# An antibody Fv against a glyoxalase-like domain-containing protein

The target is a glyoxalase-like domain-containing protein from Actinomycetes, possibly a single domain of it.

Target sequence: MATYIKSVTFDCADALVVGRFWAAALGGELEEDSTSDKSFVEAPGWGGPNLWFQRVPESKTTKLRMHFDLRAPDGVAAEVKRLEALGATVADNQREDDQREDDQGELVVMRDPEGNEFCVEL

Starting Fv, with heavy chain (HC) and light chain (LC) each numbered sequentially: VH: EVQLVESGGGLVQPGGSLKLSCAASGFTFSDRSMNWVRQAPGKGLEWVARILSKKFGYDTYYADSVKDRFTISRDDSKNTAYLQMNNLKTEDTAVYYCARLANGFPESPSYWGQGTLVTVSS VL: QTVVTQEPSLTVSPGGTVTLTCGSSTGAITDLHFLNWVQQKPGQAPRGLIGSSGRRFSGTPARFSGSLLGGKAALTLSGVQPEDEAEYYCLLRYNGHYVFGGGTKLTVL

The two are predicted to dock like this:
């Protein structure tokens, strides 16, 4: 049997801040023993990888070299507003090249409360 | 020493009401979610209700079998959890345990009270 | 409605090895994170046995181990003792709700 991803771990400055954000964003559950040093988010319905957040002394200095792509089944604009209310921000480098297609090319790059980039798309 | 002591069980007629109490000691009660678990005579364990700590907004969860009839609550100043049971049915007859259930952190053990008997009978 | 399924009963000789399983109607169990094992001896309150990630609680004998087995959680007893005769429940959390399995009655003959 091949190995598989059971969880994804993020280094962070405040594990409760990012843990609360991602729990609310994904509809998961933040574990009650979570602290600012270490937190855990259980994926909703066991449908995705669980998330661990661990505090480290070093700051994020460059953009992530791995990020989540999130589905927005009720529309990207509505999901962006929901995520902003939870503490995310829209990134300045939001894509849209000089040529628009007729298809569903809508995608928004966002940052979580600690600046970790992720994408929201249909 | 962690102790959980249930009280308030007894005999009640169908359609009646009863309120159970769980007095907690030996840990910081206000930091912990609390659960009620029941066991009908000769049957297995059935989770009934959960209430999160203040840090997590006192959110509540209920088994479908008791939803809208039972209300879990807590008073952190008295280190006490409660289960208000309304519109009781004969199938609610069980020993009711107060429990602090284990969570996702491997070092977080569970603790159980000795239970209080609720009998719903004409 | 999540259903957690365990063998209703199992029998093992003293000193033998037995494995109890726990499956979920929601799909394969791929992580032991919020999966716990609870022991209940006749006439007693339940007690926690194994916590998340298969970690034994303090006071749980080393002969008990928790693992994954073919999309199910497993509790293995190696070198079973007569005092291990009990009912064993797996307990998992799913979307904020706890769900007990139906329990396995272990008989030691």
């Amino acid at each position: 049997m091949a190995t598989y991803i059971k969880s994804v771990t993020f280094d962070c400055a405040d594990a409760l801040v990012v843990g609360r954000f991602w729990a609310a964003a994904l509809g998961g559950e933040l574990e009650e023993d979570s602290t600012s040093d270490k937190s855990f988010v259980e994926a909703p319905g066991w449908g995705g990888p669980n998330l661990w957040f661990q505090r480290v002394p070093e700051s994020k200095t460059t953009k992530l070299r791995m990020h989540f792509d999130l589905r927005a089944p009720d529309g990207v604009a509505a999901e962006v507003k929901r995520l902003e209310a939870l503490g995310a921000t829209v990134a300045d480098n939001q894509r849209e090249d000089d040529q628009r297609e007729d298809d569903q090319g809508e995608l928004v790059v966002m940052r979580d409360p600690e600046g970790n980039e992720f994408c929201v798309e249909l | 020493e962690v102790q959980l002591v249930e009280s308030g069980g007894g005999l009640v007629q169908p359609g009646g009401s009863l309120k159970l109490s769980c007095a907690a000691s030996g840990f910081t009660f206000s930091d912990r979610s609390m659960n009620w678990v029941r066991q009908a005579p000769g049957k297995g364990l059935e989770w009934v209700a959960r209430i999160l700590s203040k840090k997590f907004g006192y959110d509540t969860y209920y088994a479908d079998s008791v939803k809208d009839r039972f209300t879990i609550s807590r008073d952190d100043s008295k280190n006490t959890a409660y289960l208000q049971m309304n519109n009781l049915k004969t199938e609610d007859t069980a020993v009711y345990y107060c429990a602090r259930l284990a969570n996702g952190f491997p070092e977080s053990p569970s603790y159980w009270g000795q239970g209080t008997l609720v009998t719903v009978s004409s | 409605q999540t259903v957690v399924t365990q063998e209703p009963s199992l029998t093992v000789s003293p000193g033998g090895t037995v494995t109890l399983t726990c499956g979920s109607s929601t799909g394969a169990i791929t992580d032991l994170h919020f999966l716990n094992w609870v022991q209940q001896k006749p006439g007693q309150a339940p007690r926690g046995l194994i916590g998340s990630s298969g970690r034994r609680f303090s006071g749980t004998p080393a002969r008990f181990s928790g693992s994954l087995l073919g999309g199910k959680a497993a509790l293995t007893l190696s070198g079973v003792q007569p005092e291990d005769e009990a009912e064993y429940y797996c307990l998992l959390r799913y979307n904020g709700h706890y769900v007990f399995g139906g329990g396995t009655k272990l008989t030691v003959l």

All structures and binding changes described here come from computation, not from laboratory measurement.

## The acidic loop and its surroundings

The first step is HC Arg50→Ile, in CDR-H2, and computed binding goes down. In the starting design the arginine forms a salt bridge with target Glu29, part of an acidic loop that also carries Glu31, Glu32 and Asp33. Isoleucine is short and uncharged, so losing that pairing is the likely cause, although the variant cannot be placed reliably on the target. The starting design remains the template, the best design so far, on which the next swap is made.

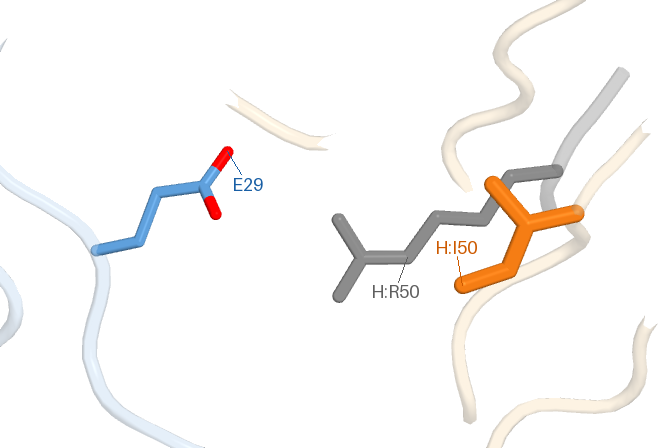
HC Arg50→Ile beside target Glu29, with the old side chain in gray, the new one in orange and the target residue in blue. Here and below, any dashes link polar atoms that lie close in one sampled model; the discussion ignores those that don't recur across predictions.

HC Phe56→His, in the same CDR, is predicted to be severely damaging. The phenylalanine lies against target Leu30, Glu31 and Glu32, a reminder that even an acidic loop offers nonpolar surface. Histidine keeps a flat ring but is smaller and more polar, and may cover that surface poorly. No dependable binding geometry emerges to check this, and Phe56 stays.

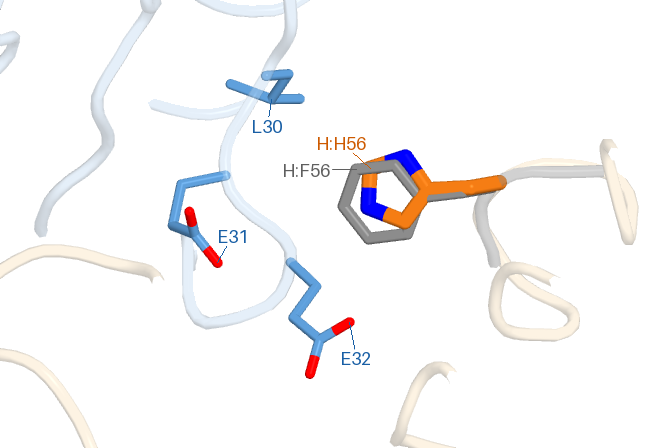
HC Phe56→His, laid onto the template's pose, with target Leu30, Glu31 and Glu32.

With LC Tyr94→Lys, in CDR-L3, computed binding is about unchanged. Tyrosine rests on Gly45 and Trp46 in a glycine-rich loop of the target and hydrogen-bonds to the Gly45 backbone. Lysine keeps the packing but loses the bond. Elsewhere, HC Arg50 gains a salt bridge to target Glu32, and the LC Gly96 backbone bonds to target Glu29. These gains may offset the loss, or the tyrosine's bond may matter little. The template keeps Tyr94.

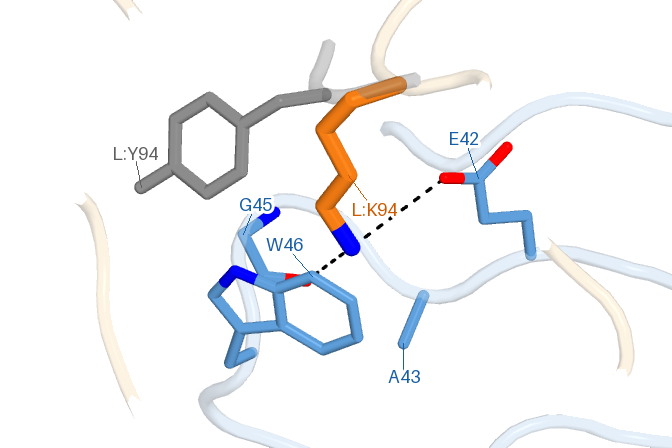
LC Tyr94→Lys with target Glu42, Ala43, Gly45 and Trp46.

The variant carrying HC Arg32→Tyr, in CDR-H1, is predicted to bind worse. The arginine makes salt bridges with target Glu32 and Asp33. Tyrosine could donate a hydrogen bond to a carboxylate, but it cannot balance the charge. The variant's placement is uncertain, so lost charge pairing is only an inference, though it agrees with the result at HC position 50. The swap is dropped.

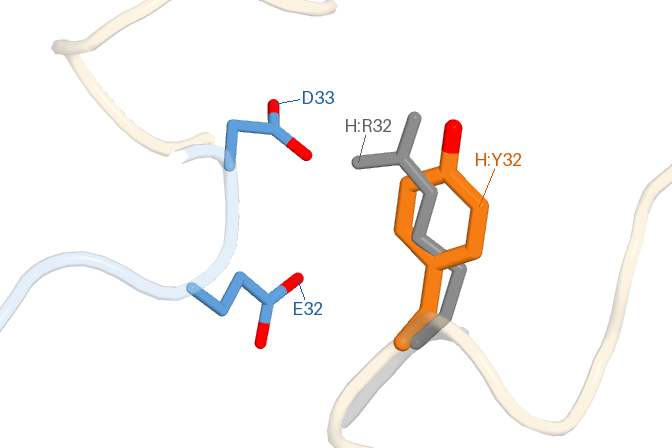
HC Arg32→Tyr, superposed on the template's pose, with target Glu32 and Asp33.

HC Phe105→Tyr, in CDR-H3, lowers computed binding. The phenylalanine nestles between target Glu31, Asp33 and Ser34 of the acidic loop and target Ser39, Phe40 and Trp52. Tyrosine adds only a hydroxyl, but in such close surroundings that group may lack room or a hydrogen-bond partner. The modelled complex is too uncertain to tell which, and Phe105 is retained.

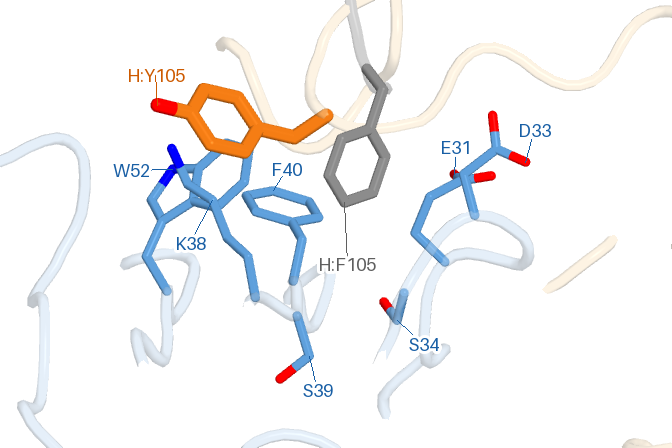
HC Phe105→Tyr, laid onto the template's pose, among target residues including Glu31, Asp33, Phe40 and Trp52.

## CDR-H2 and CDR-L3

HC Leu52→Arg, in CDR-H2, is predicted to be advantageous. Leucine has no consistent contact with the target. Arginine lies along target Glu29 and Glu32, forms salt bridges with them and hydrogen-bonds to the backbone of target Leu30. Next door, the HC Ser53 backbone gains a bond to target Glu32. The improvement probably comes from putting a long, positively charged side chain where it can reach the acidic loop. This variant becomes the template.

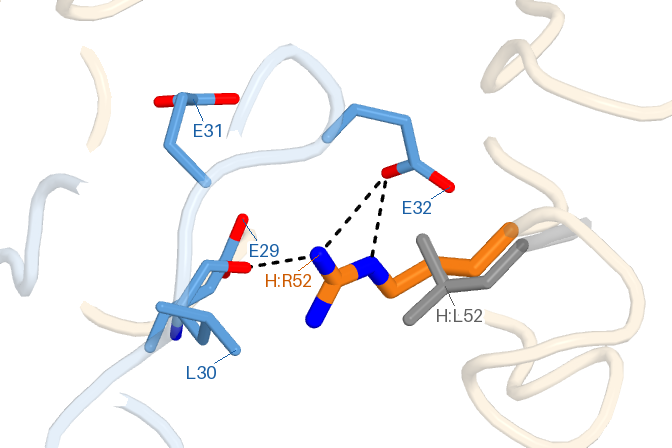
HC Leu52→Arg with target Glu29, Leu30, Glu31 and Glu32.

The next step, LC Asn95→Arg in CDR-L3, sends computed binding sharply down. Asparagine hydrogen-bonds to the backbone of target Gly45, a contact suited to a short polar side chain. The arginine variant settles into no trustworthy pose, but the side chain is plausibly too long to reproduce that bond. An acidic target evidently does not reward positive charge at every position. Asn95 stays.

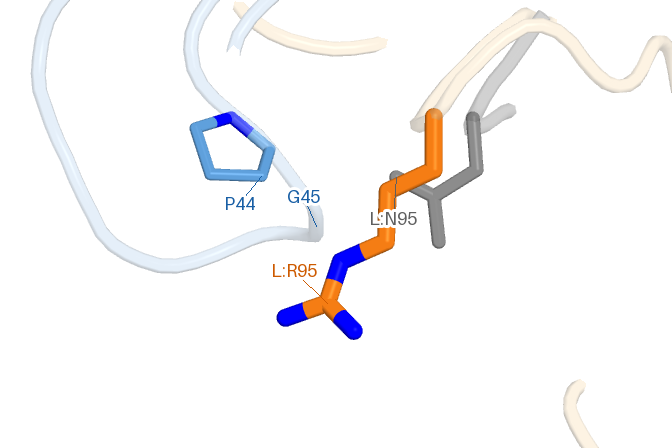
LC Asn95→Arg with target Pro44 and Gly45.

With HC Phe56→Lys, the Fv is predicted to bind far worse. In the current template the ring covers target Leu30 and Glu32. Lysine could in principle pair with the nearby glutamates, yet no reliable arrangement is found for the variant. Taken with the histidine result, this suggests that the position needs a broad hydrophobic face, which neither a polar ring nor a charged chain supplies. The template is unchanged.

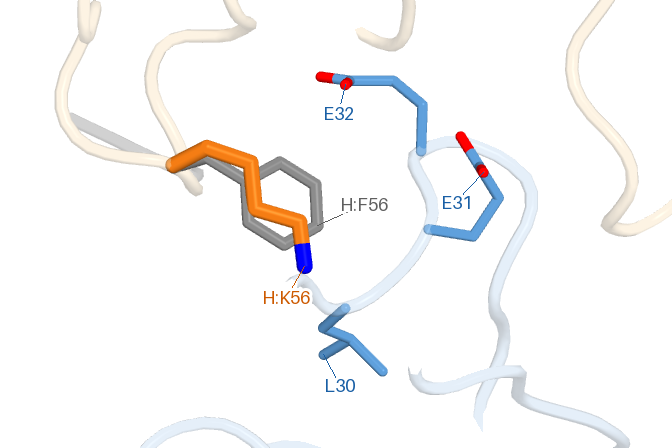
HC Phe56→Lys, superposed on the template's pose, with target Leu30, Glu31 and Glu32.

## The glycine-rich loop and the nearby glutamates

LC Leu32→Phe, in CDR-L1, raises computed binding. Leucine touches only target Gly48. Phenylalanine spreads over target Gly47, Gly48 and Pro49 and reaches Tyr4 and Lys6, while its backbone hydrogen-bonds to target Asn50. Glycines leave the main chain exposed, and a flat ring probably fits that surface better than a branched side chain does.

The neighbours adjust as well. LC His33 gains hydrogen bonds to target Glu42 and the Gly45 backbone, and LC Thr2 bonds to target Trp46, while LC Arg93 loses its backbone bond to that tryptophan. LC Phe32 joins HC Arg52 in the template.

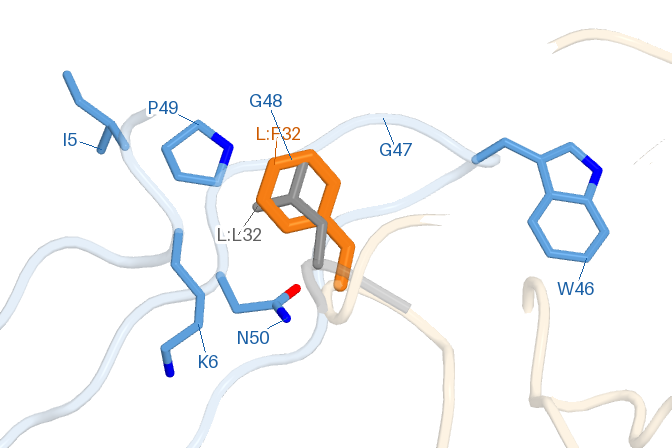
LC Leu32→Phe with target Ile5, Lys6 and the stretch from Trp46 to Asn50.

After LC Arg93→Lys, in CDR-L3, computed binding goes up. Arginine forms salt bridges with target Glu29, Glu31 and Glu42. Lysine gives up Glu31 but keeps the others, packs against Glu42 and restores the backbone bond to target Trp46. In the heavy chain, Lys55 meets target Leu16, Pro106 meets target Asp33, and the Phe105 backbone bonds to target Glu31, although Ser53 loses its bonds to target Glu32.

The slimmer lysine may let the surrounding loops seat better while preserving the charge, but with so many shifts no single contact can take the credit. The swap is carried forward.

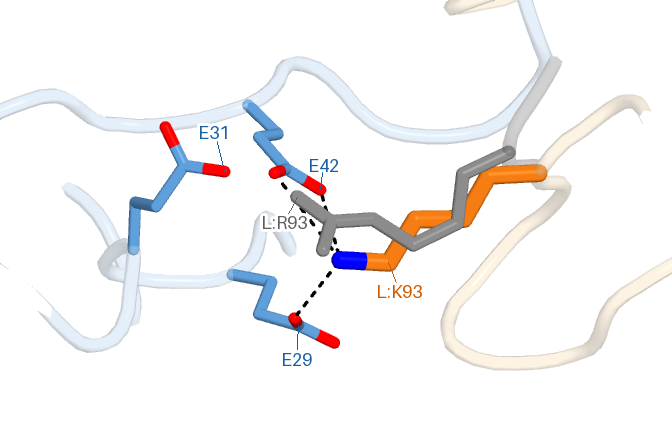
LC Arg93→Lys with target Glu29, Glu31 and Glu42.

HC Gly104→His, in CDR-H3, is predicted to be tolerated, with no clear gain or loss. Glycine contributes a backbone hydrogen bond to target Glu31. Histidine keeps it, adds a side-chain bond to the same glutamate and packs against target Glu31, Phe40, Glu42 and Trp52. However, the backbone bonds from HC Ser33 to target Glu32 and from HC Phe105 to target Glu31 disappear, as does the HC Pro106 contact. There seems to be room for a ring, but at the expense of contacts nearby. The template keeps glycine.

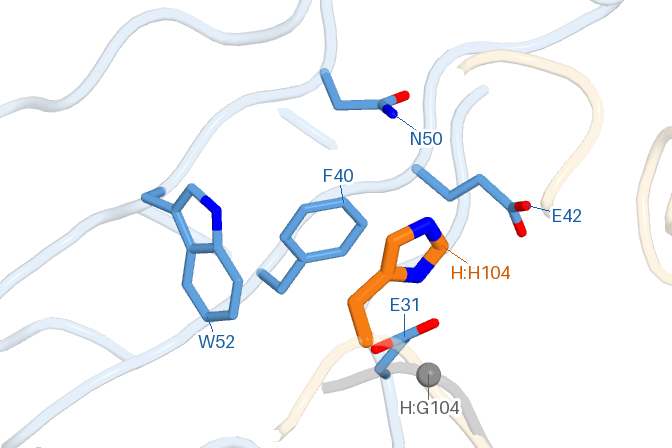
HC Gly104→His with target Glu31, Phe40, Glu42, Asn50 and Trp52.

## Along CDR-L1

LC Thr26→Lys is predicted to be damaging. Threonine only grazes target Trp46, whereas lysine packs against it, so the local contacts do not explain the result. Farther away, HC Ser33 and HC Gly104 lose their backbone bonds to the acidic loop and HC Lys55 leaves target Leu16, while HC Ser53 regains bonds to target Glu32. A shift in how the whole Fv sits may be responsible. Thr26 is retained.

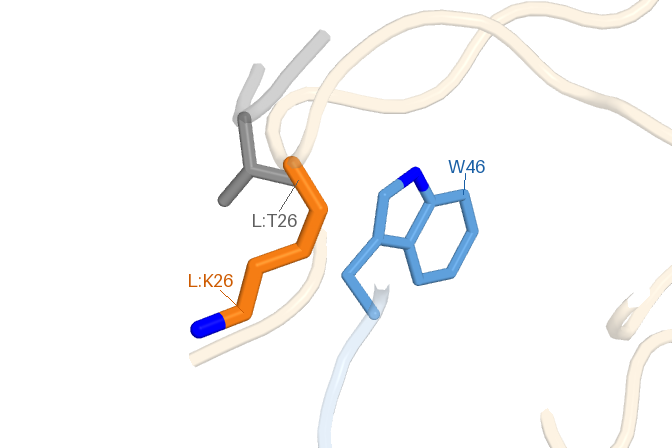
LC Thr26→Lys beside target Trp46.

With LC Asp31→Phe, computed binding falls steeply. Aspartate hydrogen-bonds to target Tyr4 through both backbone and side chain, and lies against target Lys6, whose charge complements its own. Phenylalanine still touches these residues but makes no hydrogen bonds to them. HC Ser33 and HC Gly104 again lose their backbone bonds to the acidic loop. Polar anchoring appears to matter more here than added surface, even though a ring is favored at the very next position. The swap is discarded.

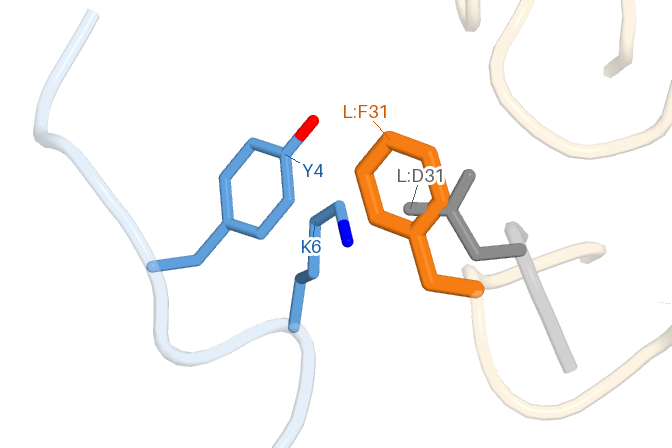
LC Asp31→Phe with target Tyr4 and Lys6.

The LC Phe34→Trp variant is predicted to bind much worse. Phenylalanine sits against target Glu42 and the strand residues Phe40 and Asn50. Tryptophan keeps Glu42 but trades the strand contacts for target Trp46. The contacts that HC Lys55, Phe105 and Pro106 gained with LC Lys93 are also lost. The larger indole probably does not fit where the phenyl ring does, and Phe34 stays.

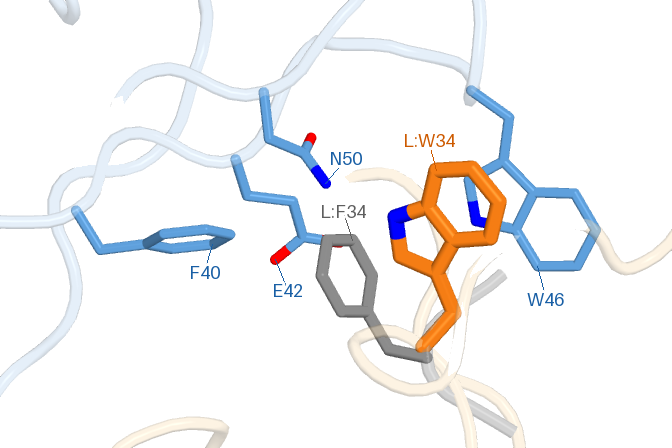
LC Phe34→Trp with target Phe40, Glu42, Trp46 and Asn50.

## The interface as a whole

The best design combines HC Leu52→Arg, LC Leu32→Phe and LC Arg93→Lys. It is predicted to bind far better than the starting Fv, with moderate confidence in the modelled interface.

Final sequence: VH: EVQLVESGGGLVQPGGSLKLSCAASGFTFSDRSMNWVRQAPGKGLEWVARIRSKKFGYDTYYADSVKDRFTISRDDSKNTAYLQMNNLKTEDTAVYYCARLANGFPESPSYWGQGTLVTVSS VL: QTVVTQEPSLTVSPGGTVTLTCGSSTGAITDFHFLNWVQQKPGQAPRGLIGSSGRRFSGTPARFSGSLLGGKAALTLSGVQPEDEAEYYCLLKYNGHYVFGGGTKLTVL

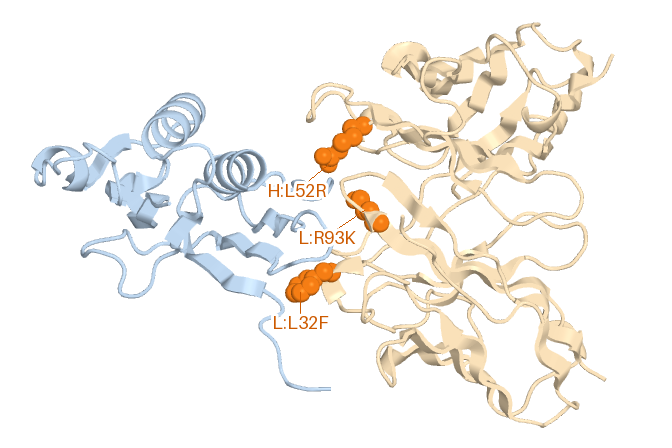
The final complex, with the target in pale blue, the Fv in pale orange and the side chains that differ from the start as orange spheres.

Against the target's acidic loop, the predictions favor positive side chains that can reach the carboxylates: arginine at HC 32, 50 and 52, and lysine in preference to arginine at LC 93, which also pairs with target Glu42. They favor phenylalanine for packing, at HC 56 against target Leu30, at HC 105 and LC 34 around target Phe40, and at LC 32 across the glycine-rich loop. Short polar residues suit the hydrogen-bonding sites, with LC Asp31 facing target Tyr4 and LC Asn95 facing the target Gly45 backbone. Lysine at LC 94 and histidine at HC 104 are accepted without predicted benefit.

The predictions weigh against removing the arginines at HC 32 and 50, making HC 56 polar, enlarging the rings at HC 105 and LC 34, putting bulky residues at LC 31 and 95, and adding lysine at LC 26. On this target, the favored way to add charge or aromatic surface is at a little-used position facing a matching partner, with the existing anchors left in place.